# Fitting antibody side chains to an amylase-type beta domain

A surface rich in aromatic rings and broken by stretches of bare backbone poses a twofold chemical problem: a binder has to cover the nonpolar patches without stranding polar groups away from water. The target here, a flowering-plant protein containing an alpha-amylase/branching enzyme C-terminal all-beta domain, presented such a surface to an antibody Fv.

Target: MQQFDQAMQHVEAKYGFMTSEHQYVSRKDEGERVIVFERGNLVFVFNFHWHESYCGYRVGCSKPGKYKIVLDSDDLLFGGFNRLNHDVEFFSAEGWYDNRPRSLLVYAPNRTAVVYALVEDEPKATGNLQLTENVKNC

Starting Fv: VH: QVQLVQSGAEVKKPGASVKVSCKASGYISFFSAINWMRQAPGQGLEWMGWIFEFIAKPTYADKFQGRVTFTLDTSISTAYMELSRLRSDDTAVYYCARSIFLLLIFDYWGQGTLVTVSS VL: DVVMTQSPLSLPVTLGQPASISCRSSQSLLFSNGIYLLHWYLQKPGQSPQLLIYLASNRFSGVPDRFSGSGSGTDFTLKISRVEAEDVGVYYCMQGYTIPPTFGQGTKLEIK

In silico complex, binder last:
């Protein structure tokens, strides 16, 4: 589990999220037991439901471009259940959702905390929500 | 290296309350949950519940619901467990332990806090 | 609640000999894809518990390779290939499959 703390420190070094004064909570749903928030170019998706996983779950984000998973509590290395493929690319779709200008379509497995990072900024991207491998394989 | 350092031993009378602190030294990620366990003398381990920064309410084991309160002061990286209406069978060593989110795998433990309840 | 039953409860062992501890759960601990939510801890005399094995068979960082975990479904085993003096203490299995997580009664390992 020391590797998880090191991985989180690496994400901080690359994306600088701990020094960001801007945090936006786009979803805090007690029924679904999901919290979604942003710091910098990172989207944090927490599902603390014990039983319910959400396939095809839409989450708001701030920027057009390519997002990828950069941290996943469900990784086998950290004692998770390995339900998410980290090679999957997520392209944010235009259109307001949860009071954010764009959105992603993700798999939110039960008992997970997952961080998505903007890895390529594409200011004029106009694509629709895509069914990624993670969502198709739910 | 993460270390969890707990407050010192306490002696209490039945009916009183006790508040045990658990301070994390070193880096601890947003995803860390603080779990509380206790161990009565010569006995096994019992989970009391956990707290996580982003959850509106801590989770308490049913046995302790209504008597225990977990709080978190993130500005000083310290978790607290308060147990009220103490009974003699609450005499135990109380441990805090870290888990990564909801994995419930306890990789770092505090040194323990002995709470003695006697009249 | 899931009941965790350990055997033996007391395990005297001669230095350098193997030791084996059994843990049985009242229900399957299988999560999908072959992962079992079963963990082992060691509590040395006068110390707090420390993680040894997670997910039935994975050694935690710094744990010697003489420790191994195995099992499936409801039956799990912790093995020590050659017991050393530092291995003395109480061994606990724990399930993380349900809330609340629950521990076995403990197995006290002693040197003869």

All structures were generated by computer, and the effects on binding were predicted from them rather than measured. Binder residues carry H: (heavy) or L: (light) and are numbered sequentially along each chain; target residues have no prefix. Each mutant was made from and compared with the reference, the best design so far.

## H:F101V and H:Y108L

In CDR-H3, H:F101 lay against F46, N47, F48 and R111 through A113, while H:Y108 grazed Q2 and D5. Carrying valine and leucine in their places, the binder was predicted to attach far less firmly. No reliable complex emerged. Shrinking the well-surrounded H:F101 was the likelier cause, although the swaps were not separated.

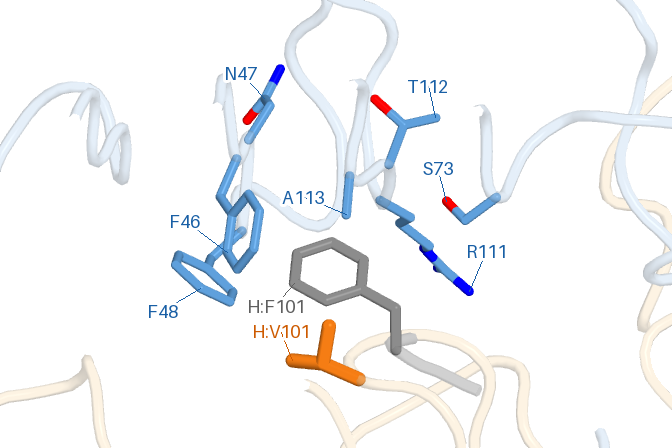
H:F101V, with the old side chain gray, the new one orange, and target residues including F46, F48 and R111 blue. Dashes in these pictures mark polar contacts in a single prediction; the discussion ignores those that don't recur across predictions.

## H:L104F

H:L104, also in CDR-H3, rested on the target's W50. Phenylalanine left the Fv a much weaker binder in the prediction. Its position on the target was uncertain, but a rigid ring may not have fitted where leucine did.

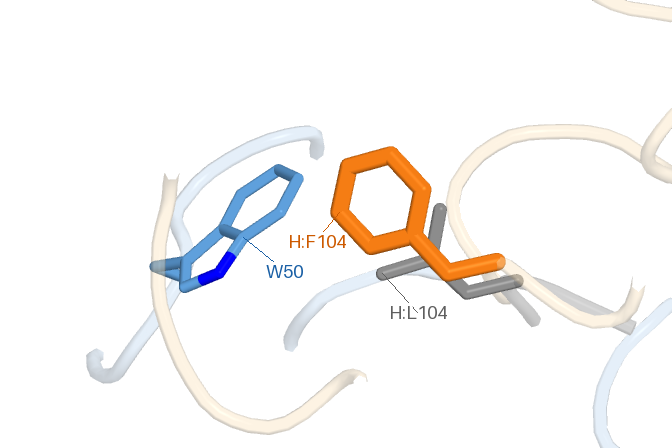
H:L104F beside target W50.

## H:F31Y and H:F54R

H:F31 of CDR-H1 occupied a pocket lined by F4, F44, F46, L71, A113 and V115, and H:F54 of CDR-H2 met F37 and F46. When they became tyrosine and arginine, predicted binding went down sharply. No dependable structure resulted. Both swaps brought polar groups to nonpolar sites, so either could have been responsible.

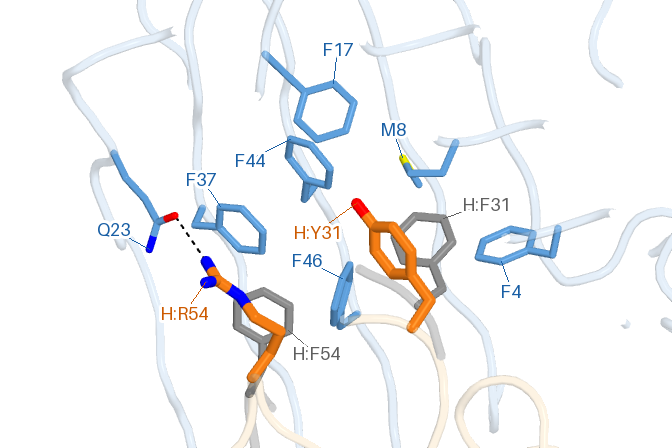
H:F31Y and H:F54R with target F4, F37, F44 and F46.

## L:N33D

L:N33 of CDR-L1 only brushed F81. For aspartate, the prediction was essentially flat binding. The new side chain found no lasting partner, and H:Q1 lost its hydrogen bond to Q2, suggesting that neither contact mattered much. The starting Fv remained the reference.

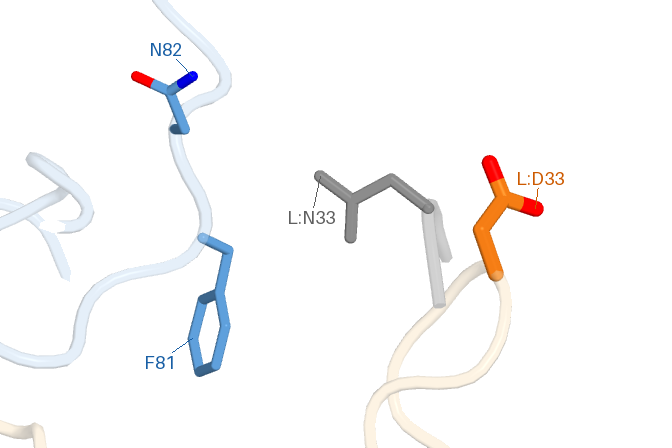
L:N33D near target F81 and N82.

## H:F31S

This mutant put serine in place of the ring held among F4, F44, F46 and their aliphatic neighbours. Binding dropped steeply, according to the model. The complex could not be placed with confidence; serine was presumably too small and polar to fill the pocket.

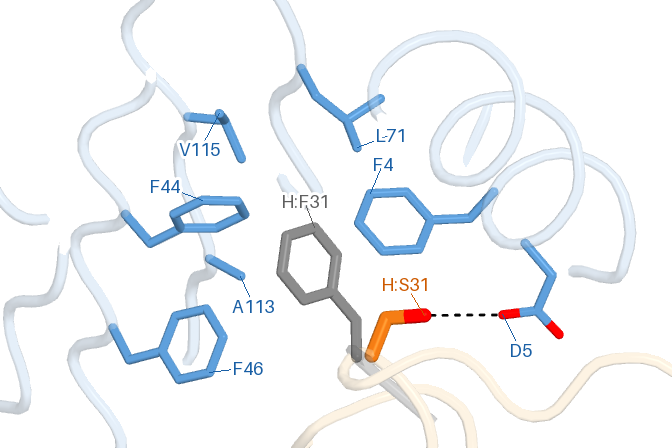
H:F31S with target F4, F44, F46 and L71.

## L:N58K and L:F60Y

In CDR-L2, L:N58 had no regular partner and L:F60 leaned on M1. Carrying lysine and tyrosine there, the binder was expected to attach more firmly, and it became the reference. L:K58 made no lasting contact and L:Y60 still met M1, so the local contacts did not explain the gain. Elsewhere, H:Y27 reached M18 and H:L103 reached F78, while H:Q1 released Q2.

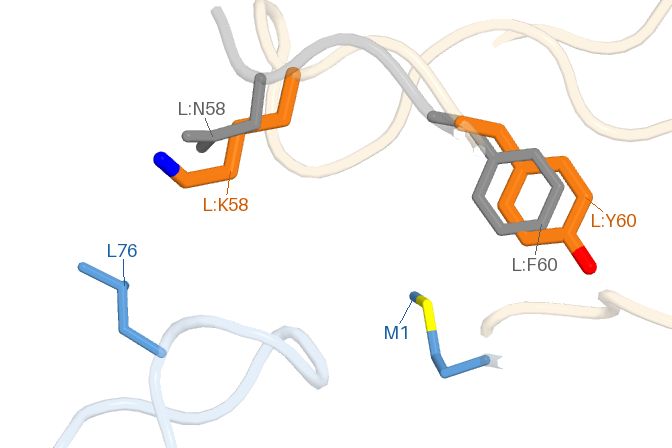
L:F60Y and L:N58K with target M1 and L76.

## L:Y54H

The framework residue L:Y54 covered M1 and G79. Histidine left the Fv a weaker predicted binder. It retained only M1, and the contacts of H:Y27 with M18 and H:L103 with F78 disappeared. The smaller, more polar ring probably covered this patch less well.

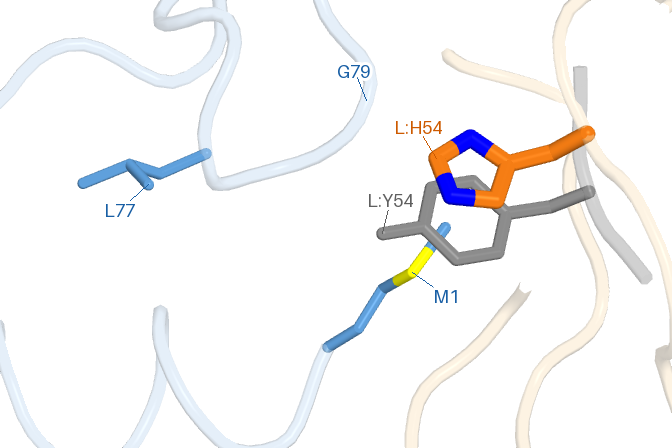
L:Y54H with target M1, L77 and G79.

## H:L103H

H:L103 of CDR-H3 sat against F78 and G79. When it was swapped for histidine, computed binding went up, and this mutant became the reference. H:H103 touched S73 and G79 and formed hydrogen bonds to the backbone of S73 and F78. Its ring nitrogens likely satisfied polar groups that leucine could only cover.

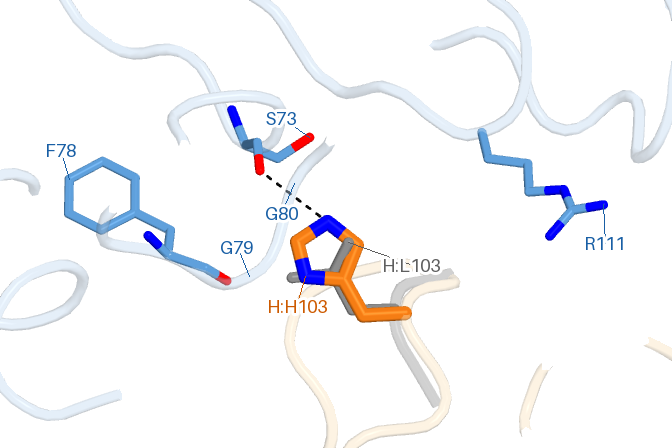
H:L103H among target S73, F78 and G79.

## H:F31Y and H:H103S

Here tyrosine replaced the pocket-filling H:F31, and serine replaced the histidine bonded to S73 and F78. The prediction for the pair was that binding was far down. H:Y31 lay against F4, D5 and M8, hydrogen-bonding to D5 and losing the pocket's strand residues, while H:S103 held nothing steadily. The hydroxyl may have drawn the ring outward, and serine seemed too short to reach the loop.

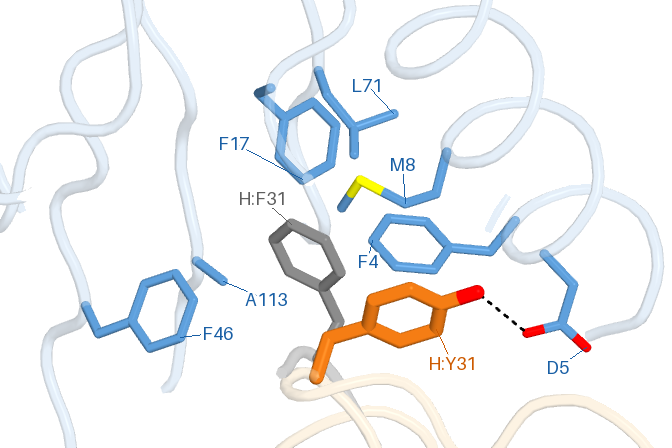
H:F31Y with target F4, D5, M8 and F46.

## L:Y54F and L:K58R

L:Y54 contacted M1 and G79, whereas L:K58 scarcely reached L76. With phenylalanine and arginine in their places, binding rose in the model, and both swaps entered the reference. L:F54 kept the same partners, while L:R58 lay along L76 and hydrogen-bonded to its backbone. That bond offered a plausible explanation, but neither swap was tested alone.

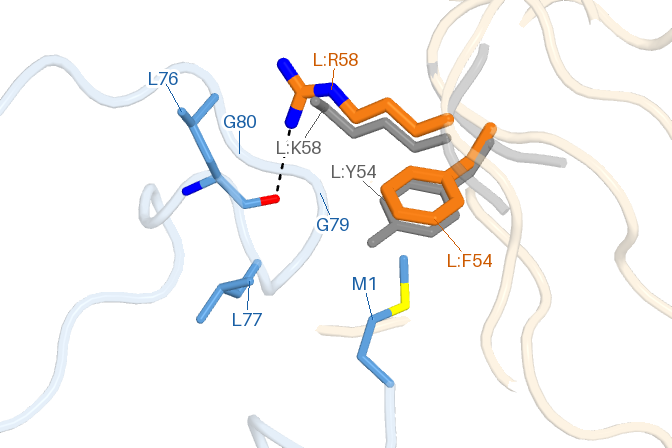
L:Y54F and L:K58R with target M1, L76 and G79.

## L:L37F

L:L37 of CDR-L1 pressed against F81. Carrying phenylalanine there, the binder was predicted to hold less firmly. The ring still met F81, so the contacts left the loss unexplained; crowding was one possibility.

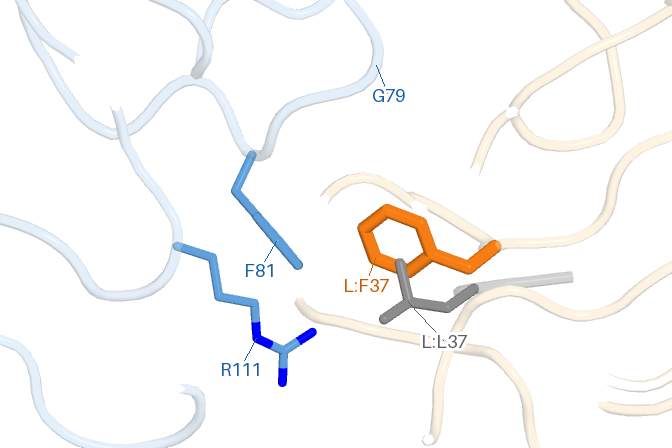
L:L37F near target G79, F81 and R111.

## H:F54L and H:H103S

H:F54 rested on F37 and F46, and H:H103 bonded to the backbone of S73 and F78. Leucine and serine together left a weaker binder, as computed. H:L54 kept both partners, but H:S103 lost hold of the loop. H:F31 also lost F17, and H:Y108 a hydrogen bond to D5. The missing histidine was the likelier cause, though it was not isolated.

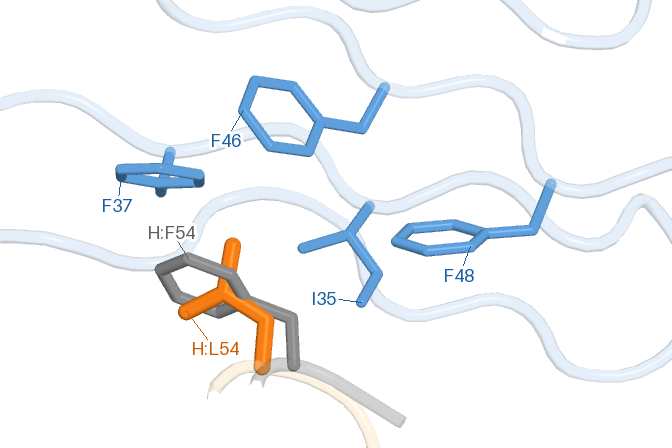
H:F54L with target I35, F37, F46 and F48.

## H:F52N and L:R58W

In the reference, H:F52 of CDR-H2 touched F48, and L:R58 bonded to the L76 backbone. When they became asparagine and tryptophan, predicted binding went down greatly. H:N52 hardly reached F48, and L:W58 touched L76 without the hydrogen bond. CDR-H1 gained contacts at F4 and D5 but lost others at F17, F46 and V115. Lost packing and lost bonding may both have contributed.

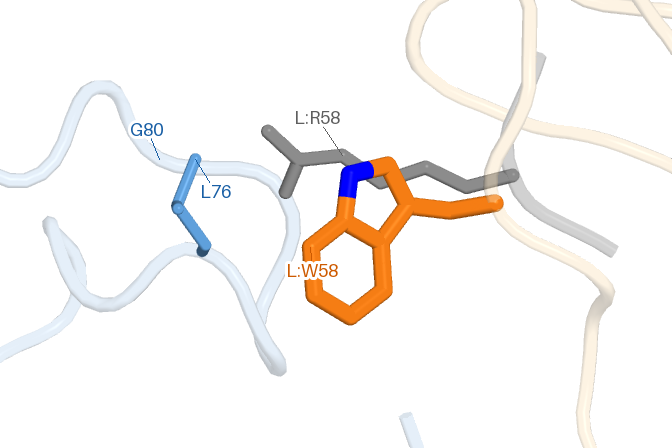
L:R58W beside target L76 and G80.

## H:F54I

This swap put isoleucine where H:F54 met F37 and F46. The predicted result was roughly flat binding, and the reference was retained. H:I54 kept both partners and added I35 and F48, suggesting that a branched nonpolar side chain could stand in for the ring.

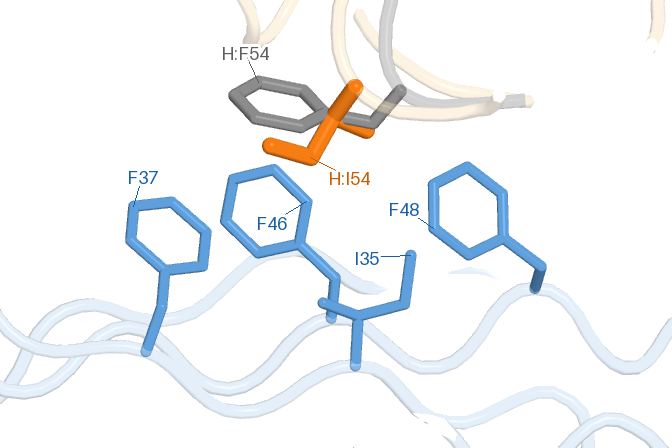
H:F54I among target I35, F37, F46 and F48.

## H:F31Y

H:F31 now touched M8 and F17 as well as its original pocket partners. With tyrosine as the only swap, modelled binding dropped. H:Y31 kept F4, M8, F44 and F46 but lost F17, L71, A113 and V115, and H:Y108 lost its bond to D5. The pocket apparently had neither room nor a partner for the hydroxyl.

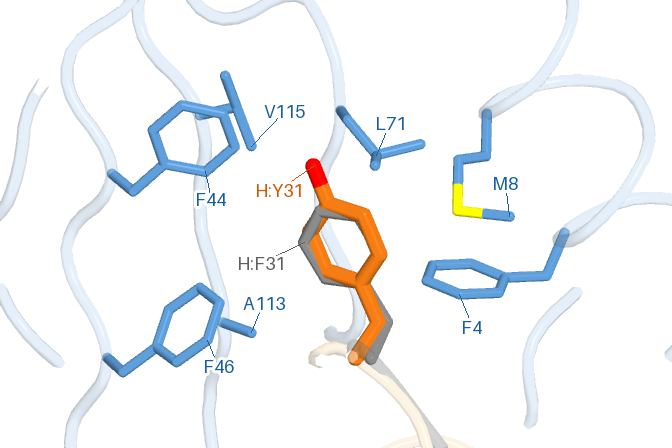
H:F31Y with target F4, F44, F46, L71 and V115.

## H:F52W and L:F31M

H:F52 lay on F48, while L:F31 of CDR-L1 spanned F81, R83 and R111. Carrying tryptophan and methionine, respectively, the binder was expected to attach less firmly. H:W52 switched to F46, and L:M31 retained only F81. L:I35 gained L76, but H:F30 lost R39, H:F31 lost F17 and H:F54 lost F46. The larger ring may have displaced its neighbours, while methionine lacked a flat face for the arginines.

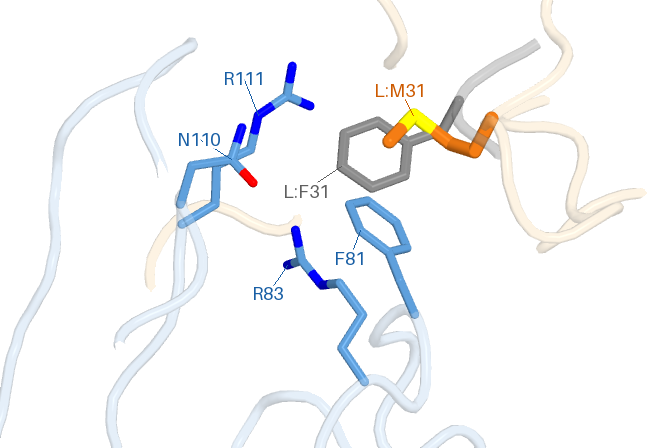
L:F31M with target F81, R83 and R111.

## H:I105V

H:I105 of CDR-H3 bridged M1 and G79. Valine left the Fv a weaker binder in the model. It reached only M1, and although H:H103 gained G80, L:R58 lost its backbone bond and H:F31 lost F17. Isoleucine's extra carbon probably helped seat the target loop.

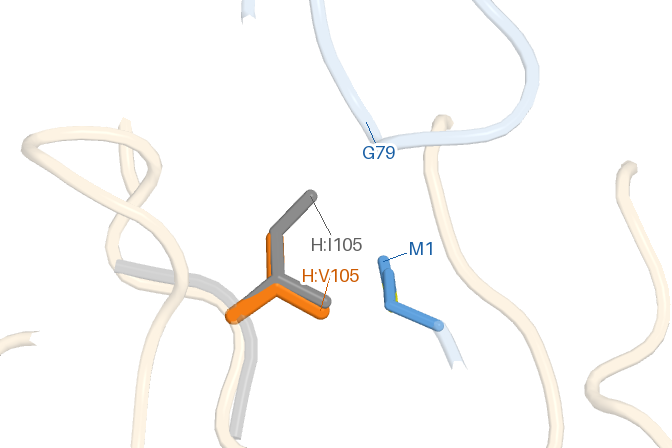
H:I105V with target M1 and G79.

## H:L103H, L:Y54F, L:N58R and L:F60Y together

The best design carried these swaps, with L:R58 reached by way of lysine. It was predicted to bind far better than the starting Fv, and its interface was modelled with confidence.

Final Fv: VH: QVQLVQSGAEVKKPGASVKVSCKASGYISFFSAINWMRQAPGQGLEWMGWIFEFIAKPTYADKFQGRVTFTLDTSISTAYMELSRLRSDDTAVYYCARSIFLHLIFDYWGQGTLVTVSS VL: DVVMTQSPLSLPVTLGQPASISCRSSQSLLFSNGIYLLHWYLQKPGQSPQLLIFLASRRYSGVPDRFSGSGSGTDFTLKISRVEAEDVGVYYCMQGYTIPPTFGQGTKLEIK

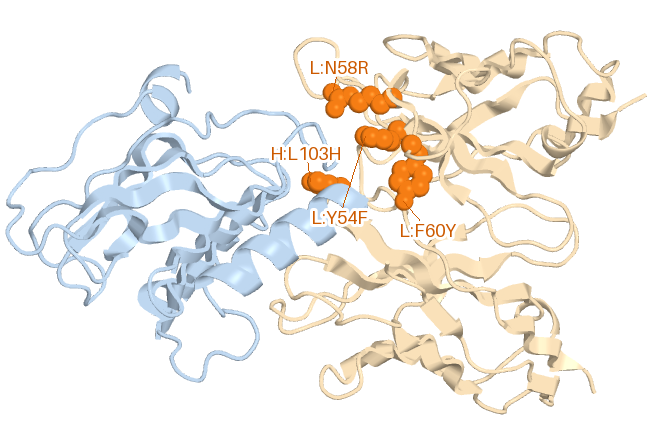
The final complex, with the target pale blue, the binder pale orange and side chains that differ from the start as orange spheres.

The predictions favored a nonpolar core, with phenylalanine at H:31 in the pocket of F4, F44 and F46, and probably at H:101 beside F48 and R111. H:54 accepted phenylalanine or isoleucine. Size appeared to matter around this core, with leucine preferred at H:104 and L:37, and isoleucine at H:105.

Along the target loop from S73 to G79, they favored side chains able to hydrogen-bond to backbone: histidine at H:103 and, on the evidence of paired swaps, arginine at L:58. Paired swaps also supported phenylalanine at H:52, L:31 and L:54, and tyrosine at L:60. They argued against a hydroxyl in the H:31 pocket, histidine at L:54, a shorter side chain at H:105, and phenylalanine at H:104 or L:37.